# Nanobody variants against a RelE/ParE family toxin

The target is a type II toxin-antitoxin system RelE/ParE family toxin from Desulfovibrionaceae: MSSVIEWSLPALDDLAEIAMWLRQEDAGLAEGMVRRIFASAELLSPYPLAGRVGRVAGTRELVVRRSPYLLVYLVEEARVVVVRVLHERKDWPGPDNSDAP

The starting binder is a 125-residue nanobody: EVQLLESGGGEVQPGGSLRLSCAASGFTISKTWMSWYRQAPGKQREWVSTITTSGSALYAESVKGRFTISRDNAKNTLYLQMSSLRAEDTAVYYCAKPKDVTIEMIIGLGADFYWGQGTLVTVKP

In silico complex, binder last:
């Protein structure tokens, strides 16, 4: 069964910030990276367990190939919800768990 | 029904400042991205600034460091603080709400918007 892929507003905000950061170097790089991140989430439709068990209980994490980013997501009965897009070296959630899903 | 009403436009000398407001109704301003666009005479409408749901601000290169987007969630109102105004900033300024936040909007390929009526900013030559 294929899961519907949903993007939370925080995850879309993360994408916008990544795009803004990359545009400082090259607008084509920003577009290519955002498209790559989005396409990697589509893998979760037929394979919702493809990511590893996440650092926050109840989440999973999928590394976006050929990038420094990963998706943090939740698996529900008929859908996958992408909750964050993080740089692989970022300390997340923050010290007081204010960023946690 | 979504409604957007801009105000605060006017005439100003070069180097001056103005603050634009956009009163929003029919939705909660903090639960969506909000944008400012502008259209100079004889030109296409161009993006100026966007504030995300988390409050992060994005700016066109031509206005970075001079314009600040903000919102007041209690008043459901979007603002654009403009300073160091130049003749090139003369335009009708529009408040915009996307119908949906999509990947196409993030990468700059466009989006469907609800628009306000606009407010005219004139910077004297």
């Amino acid at each position: 069964m294929s899961s519907v892929i949903e993007w939370s507003l925080p995850a879309l905000d993360d994408l916008a910030e990544i795009a803004m950061w990359l545009r400082q170097e090259d607008a084509g790089l920003a577009e290519g990276m955002v498209r790559r991140i989005f396409a990697s989430a589509e893998l979760l439709s037929p394979y919702p367990l493809a990511g590893r068990v996440g650092r926050v209980a109840g989440t999973r994490e999928l590394v976006v190939r050929r990038s420094p980013y990963l998706l943090v997501y939740l698996v529900e009965e008929a859908r996958v919800v992408v909750v964050r897009v993080l740089h692989e070296r970022k300390d997340w959630p923050g010290p007081d768990n204010s960023d946690a899903p | 029904e979504v409604q957007l009403l801009e105000s605060g436009g006017g005439e100003v000398q070069p180097g001056g400042s103005l603050r634009l407001s956009c009163a929003a109704s029919g939705f909660t301003i903090s639960k969506t991205w909000m944008s400012w666009y502008r259209q100079a005479p004889g030109k296409q409408r161009e993006w100026v600034s966007t504030i995300t749901t988390s409050g992060s601000a994005l700016y066109a290169e031509s206005v970075k460091g001079r314009f600040t987007i903000s919102r007041d969630n209690a008043k459901n109102t979007l603002y654009l603080q403009m300073s160091s105004l130049r003749a090139e900033d003369t335009a009708v300024y529009y408040c915009a709400k996307p119908k949906d936040v999509t990947i196409e909007m993030i990468i700059g390929l466009g989006a469907d918007f609800y628009w306000g009526q606009g407010t005219l900013v004139t910077v004297k030559p």

The site is mostly helical. It combines acidic residues (D13, D14, E17) with a nonpolar surface that includes W7, L9, L12, L15, A16, M20, V34 and F38. The nanobody's CDR1 and CDR2 loops face the stretch from L9 to M20, while CDR3 reaches from L12 across to V34 and F38.

Residues are numbered sequentially along each chain, without an antibody numbering scheme. Each trial is compared with the parent, the best design up to that point. All structures are modeled, and every effect on binding is an estimate that has not been tested by experiment.

Trial 1. S54R in CDR2 gives a predicted gain. Serine contributes only a backbone hydrogen bond to target D13. Arginine keeps it, adds salt bridges to D14 and E17, and hydrogen-bonds to the backbone of P10. Matching this acidic patch probably outweighs both the nearby positive charge of target R84 and the loss of some contacts by binder T53. This variant becomes the parent.

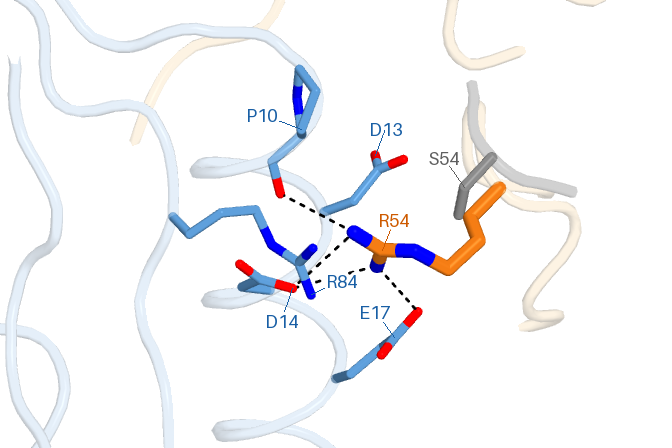
S54R, with the old side chain in gray, the new one in orange, and target P10, D13, D14, E17 and R84 in blue. In every panel, a dashed line is a polar contact in that particular model; the discussion ignores those that don't recur across predictions.

Trial 2. With R54D, predicted affinity falls sharply. The variant yields no reliable model of the complex. Aspartate cannot replace arginine's salt bridges, and the target's acidic patch is likely to repel it.

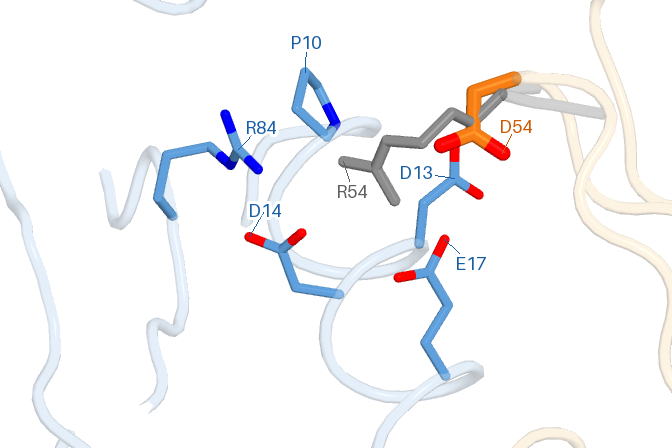
R54D with target P10, D13, D14, E17 and R84.

Trial 3. T52R, also in CDR2, brings a large predicted loss. Threonine only grazes target D13 and A16, and the arginine variant cannot be placed with confidence. The charge would seem to suit this surface, so lack of room is a possible cause.

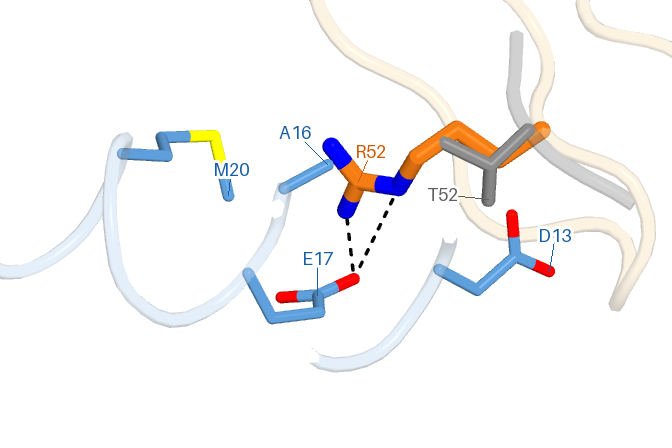
T52R beside target D13, A16, E17 and M20.

Trial 4. W33N in CDR1 makes predicted affinity fall steeply. Tryptophan lies against target L12 and A16 and hydrogen-bonds to D13. No dependable binding arrangement emerges for asparagine, which is probably too small and polar to cover the same surface.

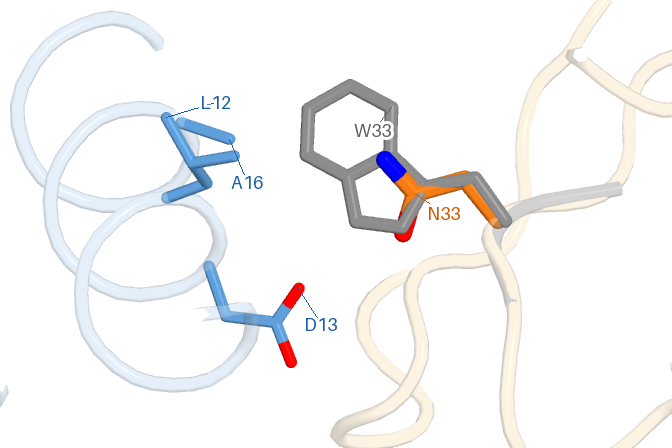
W33N, laid onto the parent's pose, with target L12, D13 and A16.

Trial 5. R54G results in a predicted loss. Glycine retains the backbone hydrogen bond to target D13 but gives up the salt bridges and the bond to P10, although binder W47 gains contact with target M20. Serine, glycine and aspartate all fare worse than arginine, which suggests that its reach and positive charge matter.

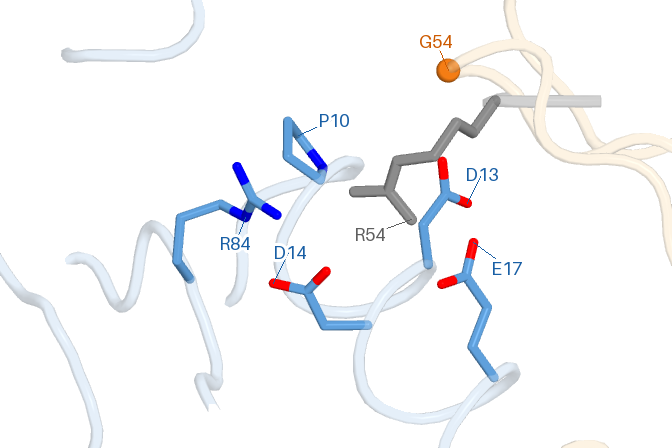
R54G with target P10, D13, D14, E17 and R84.

Trial 6. For L58Y in CDR2, predicted affinity falls. Tyrosine preserves leucine's contact with target M20 and adds packing and a hydrogen bond with E17. Neighboring residues gain polar contacts to target D13, but binder W33, S56 and V101 lose packing against L12, E17 and L9, respectively. The larger ring may disturb the wider fit.

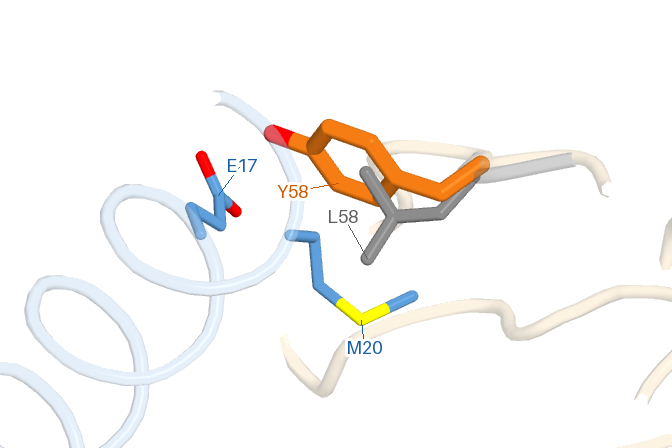
L58Y with target E17 and M20, the parent laid onto the variant's pose.

Trial 7. S56R in CDR2 produces a predicted loss. Serine's hydrogen bond to target E17 gives way to a salt bridge, and arginine also bonds to the backbone of target D99. However, it lies near the positive charge of target K90, while binder W33 loses contact with L12 and V101 with L9. These costs appear to exceed the value of another ion pair.

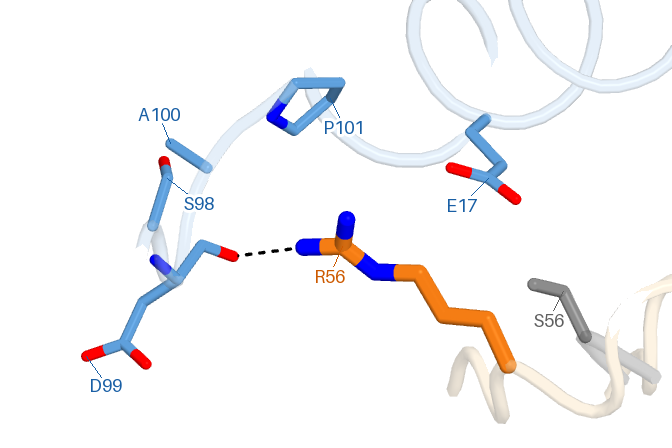
S56R with target E17, S98, D99, A100 and P101.

Trial 8. With L58K, predicted affinity falls. Lysine still rests on target M20, but binder R54 loses its salt bridge to E17 and W33 its contact with L12. New contacts from binder T53 do not compensate. Taken with L58Y, this suggests that a moderately sized nonpolar side chain suits the position.

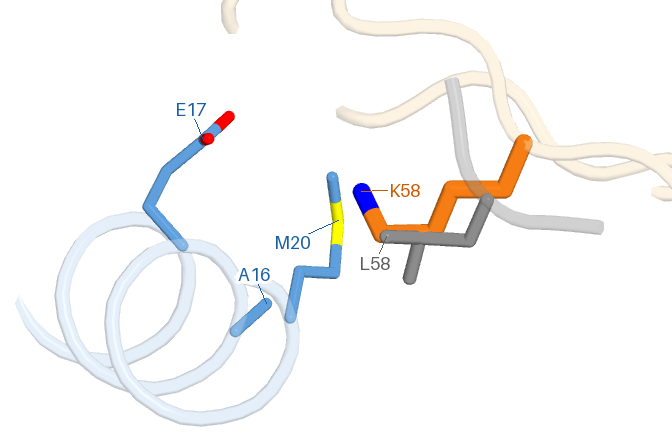
L58K near target A16, E17 and M20.

Trial 9. W33Y leads to a predicted loss. Tyrosine still meets target A16 but lacks tryptophan's packing on L12 and its hydrogen bond to D13. The smaller aromatic ring seems to do only part of the indole's job.

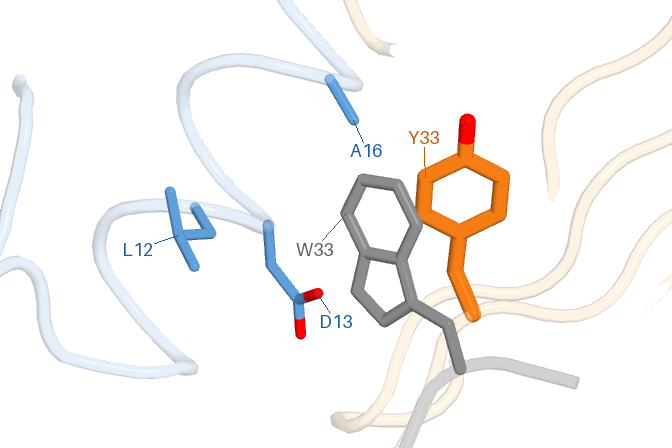
W33Y with target L12, D13 and A16.

Trial 10. With I103P in CDR3, predicted affinity rises. Isoleucine touches target V34 and F38, whereas proline sits against W7, L12 and F38. Binder R54 also gains a salt bridge to target D13, and S56 shifts its packing from E17 to M20, though backbone hydrogen bonds from T53 and R54 to D13 are lost. The compact ring may fit this nonpolar surface better and restrain the loop. The new parent carries S54R/I103P.

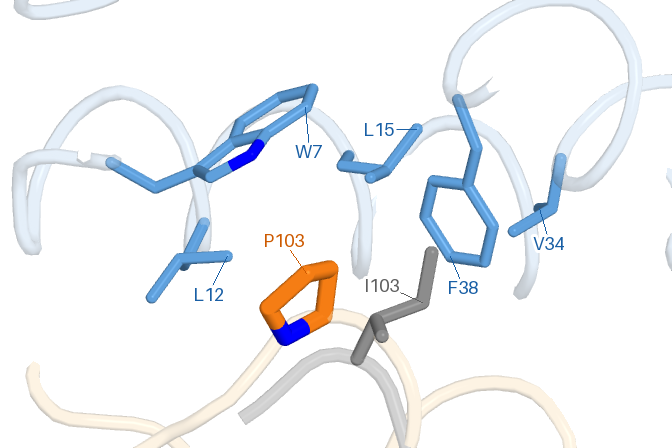
I103P among target W7, L12, L15, V34 and F38.

Trial 11. T53R in CDR2 causes a large predicted loss. Threonine makes only marginal contact with target L9 and D13, while arginine packs against the first and forms a salt bridge with the second. These apparently favorable contacts do not explain the result.

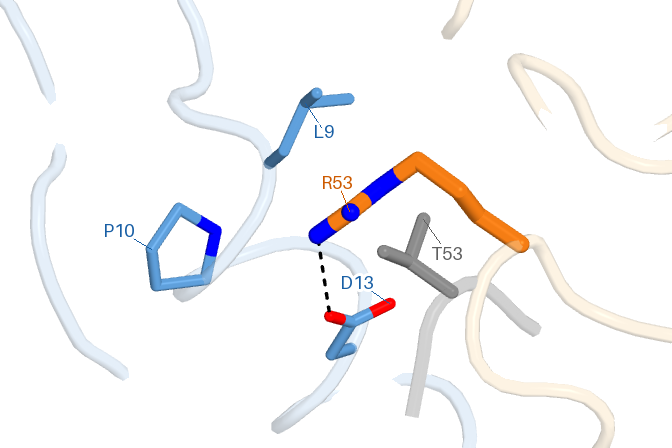
T53R beside target L9, P10 and D13.

Trial 12. P103L gives a predicted loss. Like the earlier isoleucine, leucine contacts target V34 and F38 and leaves W7 and L12. Binder S56 and V101 also lose packing on target M20 and L9, respectively. The pattern supports a role for proline's shape beyond simple hydrophobicity.

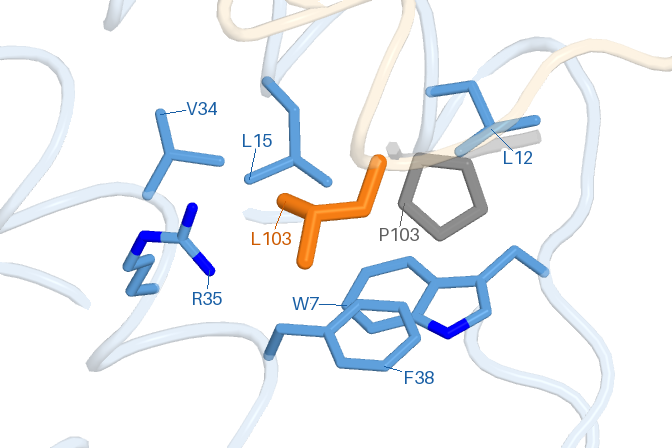
P103L among target W7, L12, L15, V34, R35 and F38.

Trial 13. After W33R, predicted affinity falls a long way. The complex has no trustworthy model. Arginine could in principle pair with target D13, but it is probably a poor substitute for a broad ring over L12 and A16.

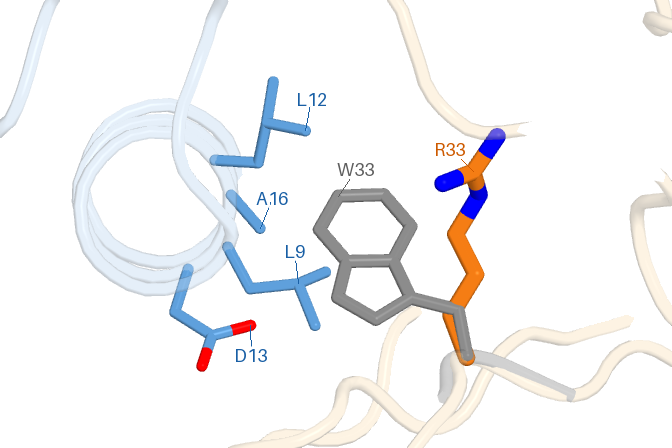
W33R, laid onto the parent's pose, with target L9, L12, D13 and A16.

Trial 14. I107L in CDR3 yields a predicted gain. Both side chains lie against target E31, V34 and R35, so the contacts leave the difference unexplained. Leucine's branching may fit the helix surface more comfortably. The change is kept, making the parent S54R/I103P/I107L.

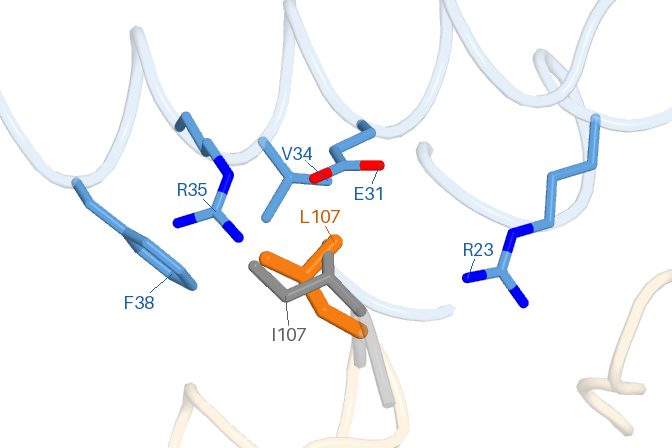
I107L with target R23, E31, V34, R35 and F38.

Trial 15. For T102F in CDR3, predicted affinity falls. Threonine and phenylalanine each just brush target L12. The ring adds nonpolar bulk without finding new packing, which may account for the loss.

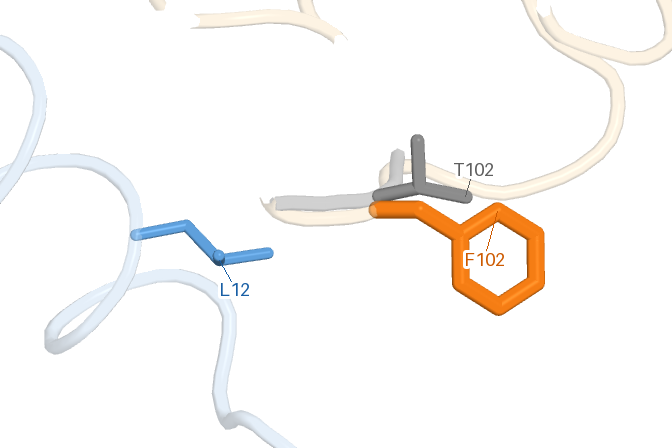
T102F near target L12.

Trial 16. V101W in CDR3 brings a large predicted loss. Valine contacts target L9 and L12, but tryptophan keeps only L12. Binder P103 also loses its packing on target W7 and L12, and W33 loses L9. The bulky ring probably displaces this nonpolar cluster, and regained hydrogen bonds from CDR2 to target D13 do not offset the damage.

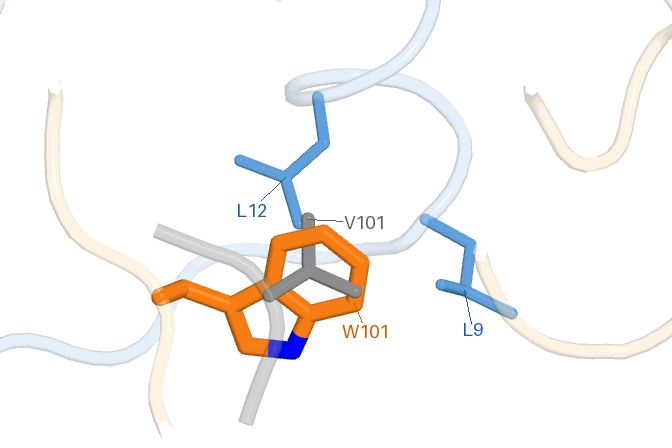
V101W with target L9 and L12, the parent laid onto the variant's pose.

Trial 17. P103F leaves predicted affinity essentially unchanged. Phenylalanine keeps contact with target F38 but not with W7 or L12, so those two contacts are apparently not indispensable. Aromatic packing with F38 might compensate. The parent retains proline.

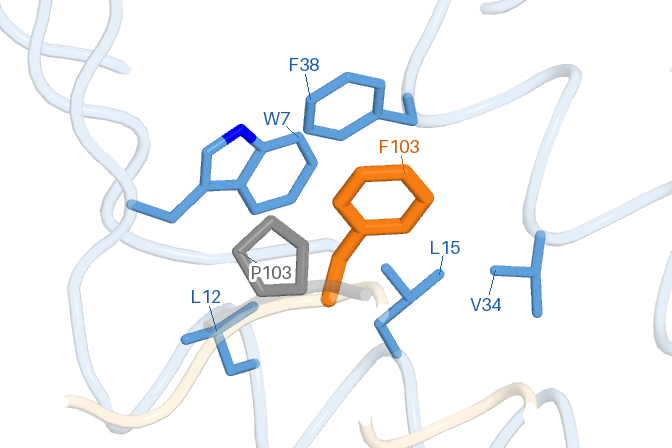
P103F among target W7, L12, L15, V34 and F38.

The best design overall is S54R/I103P/I107L, with a confidently modeled interface and a large predicted gain over the start: EVQLLESGGGEVQPGGSLRLSCAASGFTISKTWMSWYRQAPGKQREWVSTITTRGSALYAESVKGRFTISRDNAKNTLYLQMSSLRAEDTAVYYCAKPKDVTPEMILGLGADFYWGQGTLVTVKP

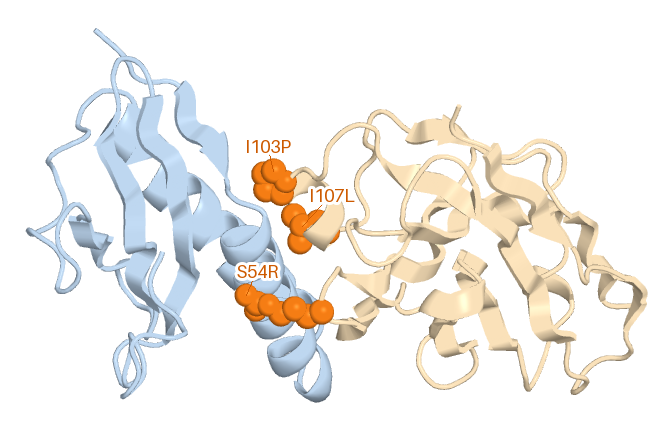
The final complex, with the target in pale blue, the binder in pale orange, and the side chains changed by S54R/I103P/I107L as orange spheres.

Against this target, the predictions favor one well-placed positive charge beside closely fitted nonpolar packing. Arginine at binder position 54 engages target D13, D14 and E17. Tryptophan at 33 covers L9, L12 and A16 while hydrogen-bonding to D13. A small serine at 56 and leucine at 58 suit target M20.

In CDR3, the models favor valine at 101 against target L9 and L12, proline or phenylalanine at 103 against F38, and leucine at 107 along E31, V34 and R35. Binder I106 contacts target L15, A16, V34 and R23, and binder Y59, E61 and K64 add contacts around R23 and A27, but these positions are not varied.

The predictions argue against an acidic or very small residue at 54, additional arginines at 52, 53 or 56, replacement of W33, tyrosine or lysine at 58, and bulky aromatics at 101 or 102. An added salt bridge or hydrogen bond tends not to raise predicted affinity when packing on target L9 and L12 is lost with it.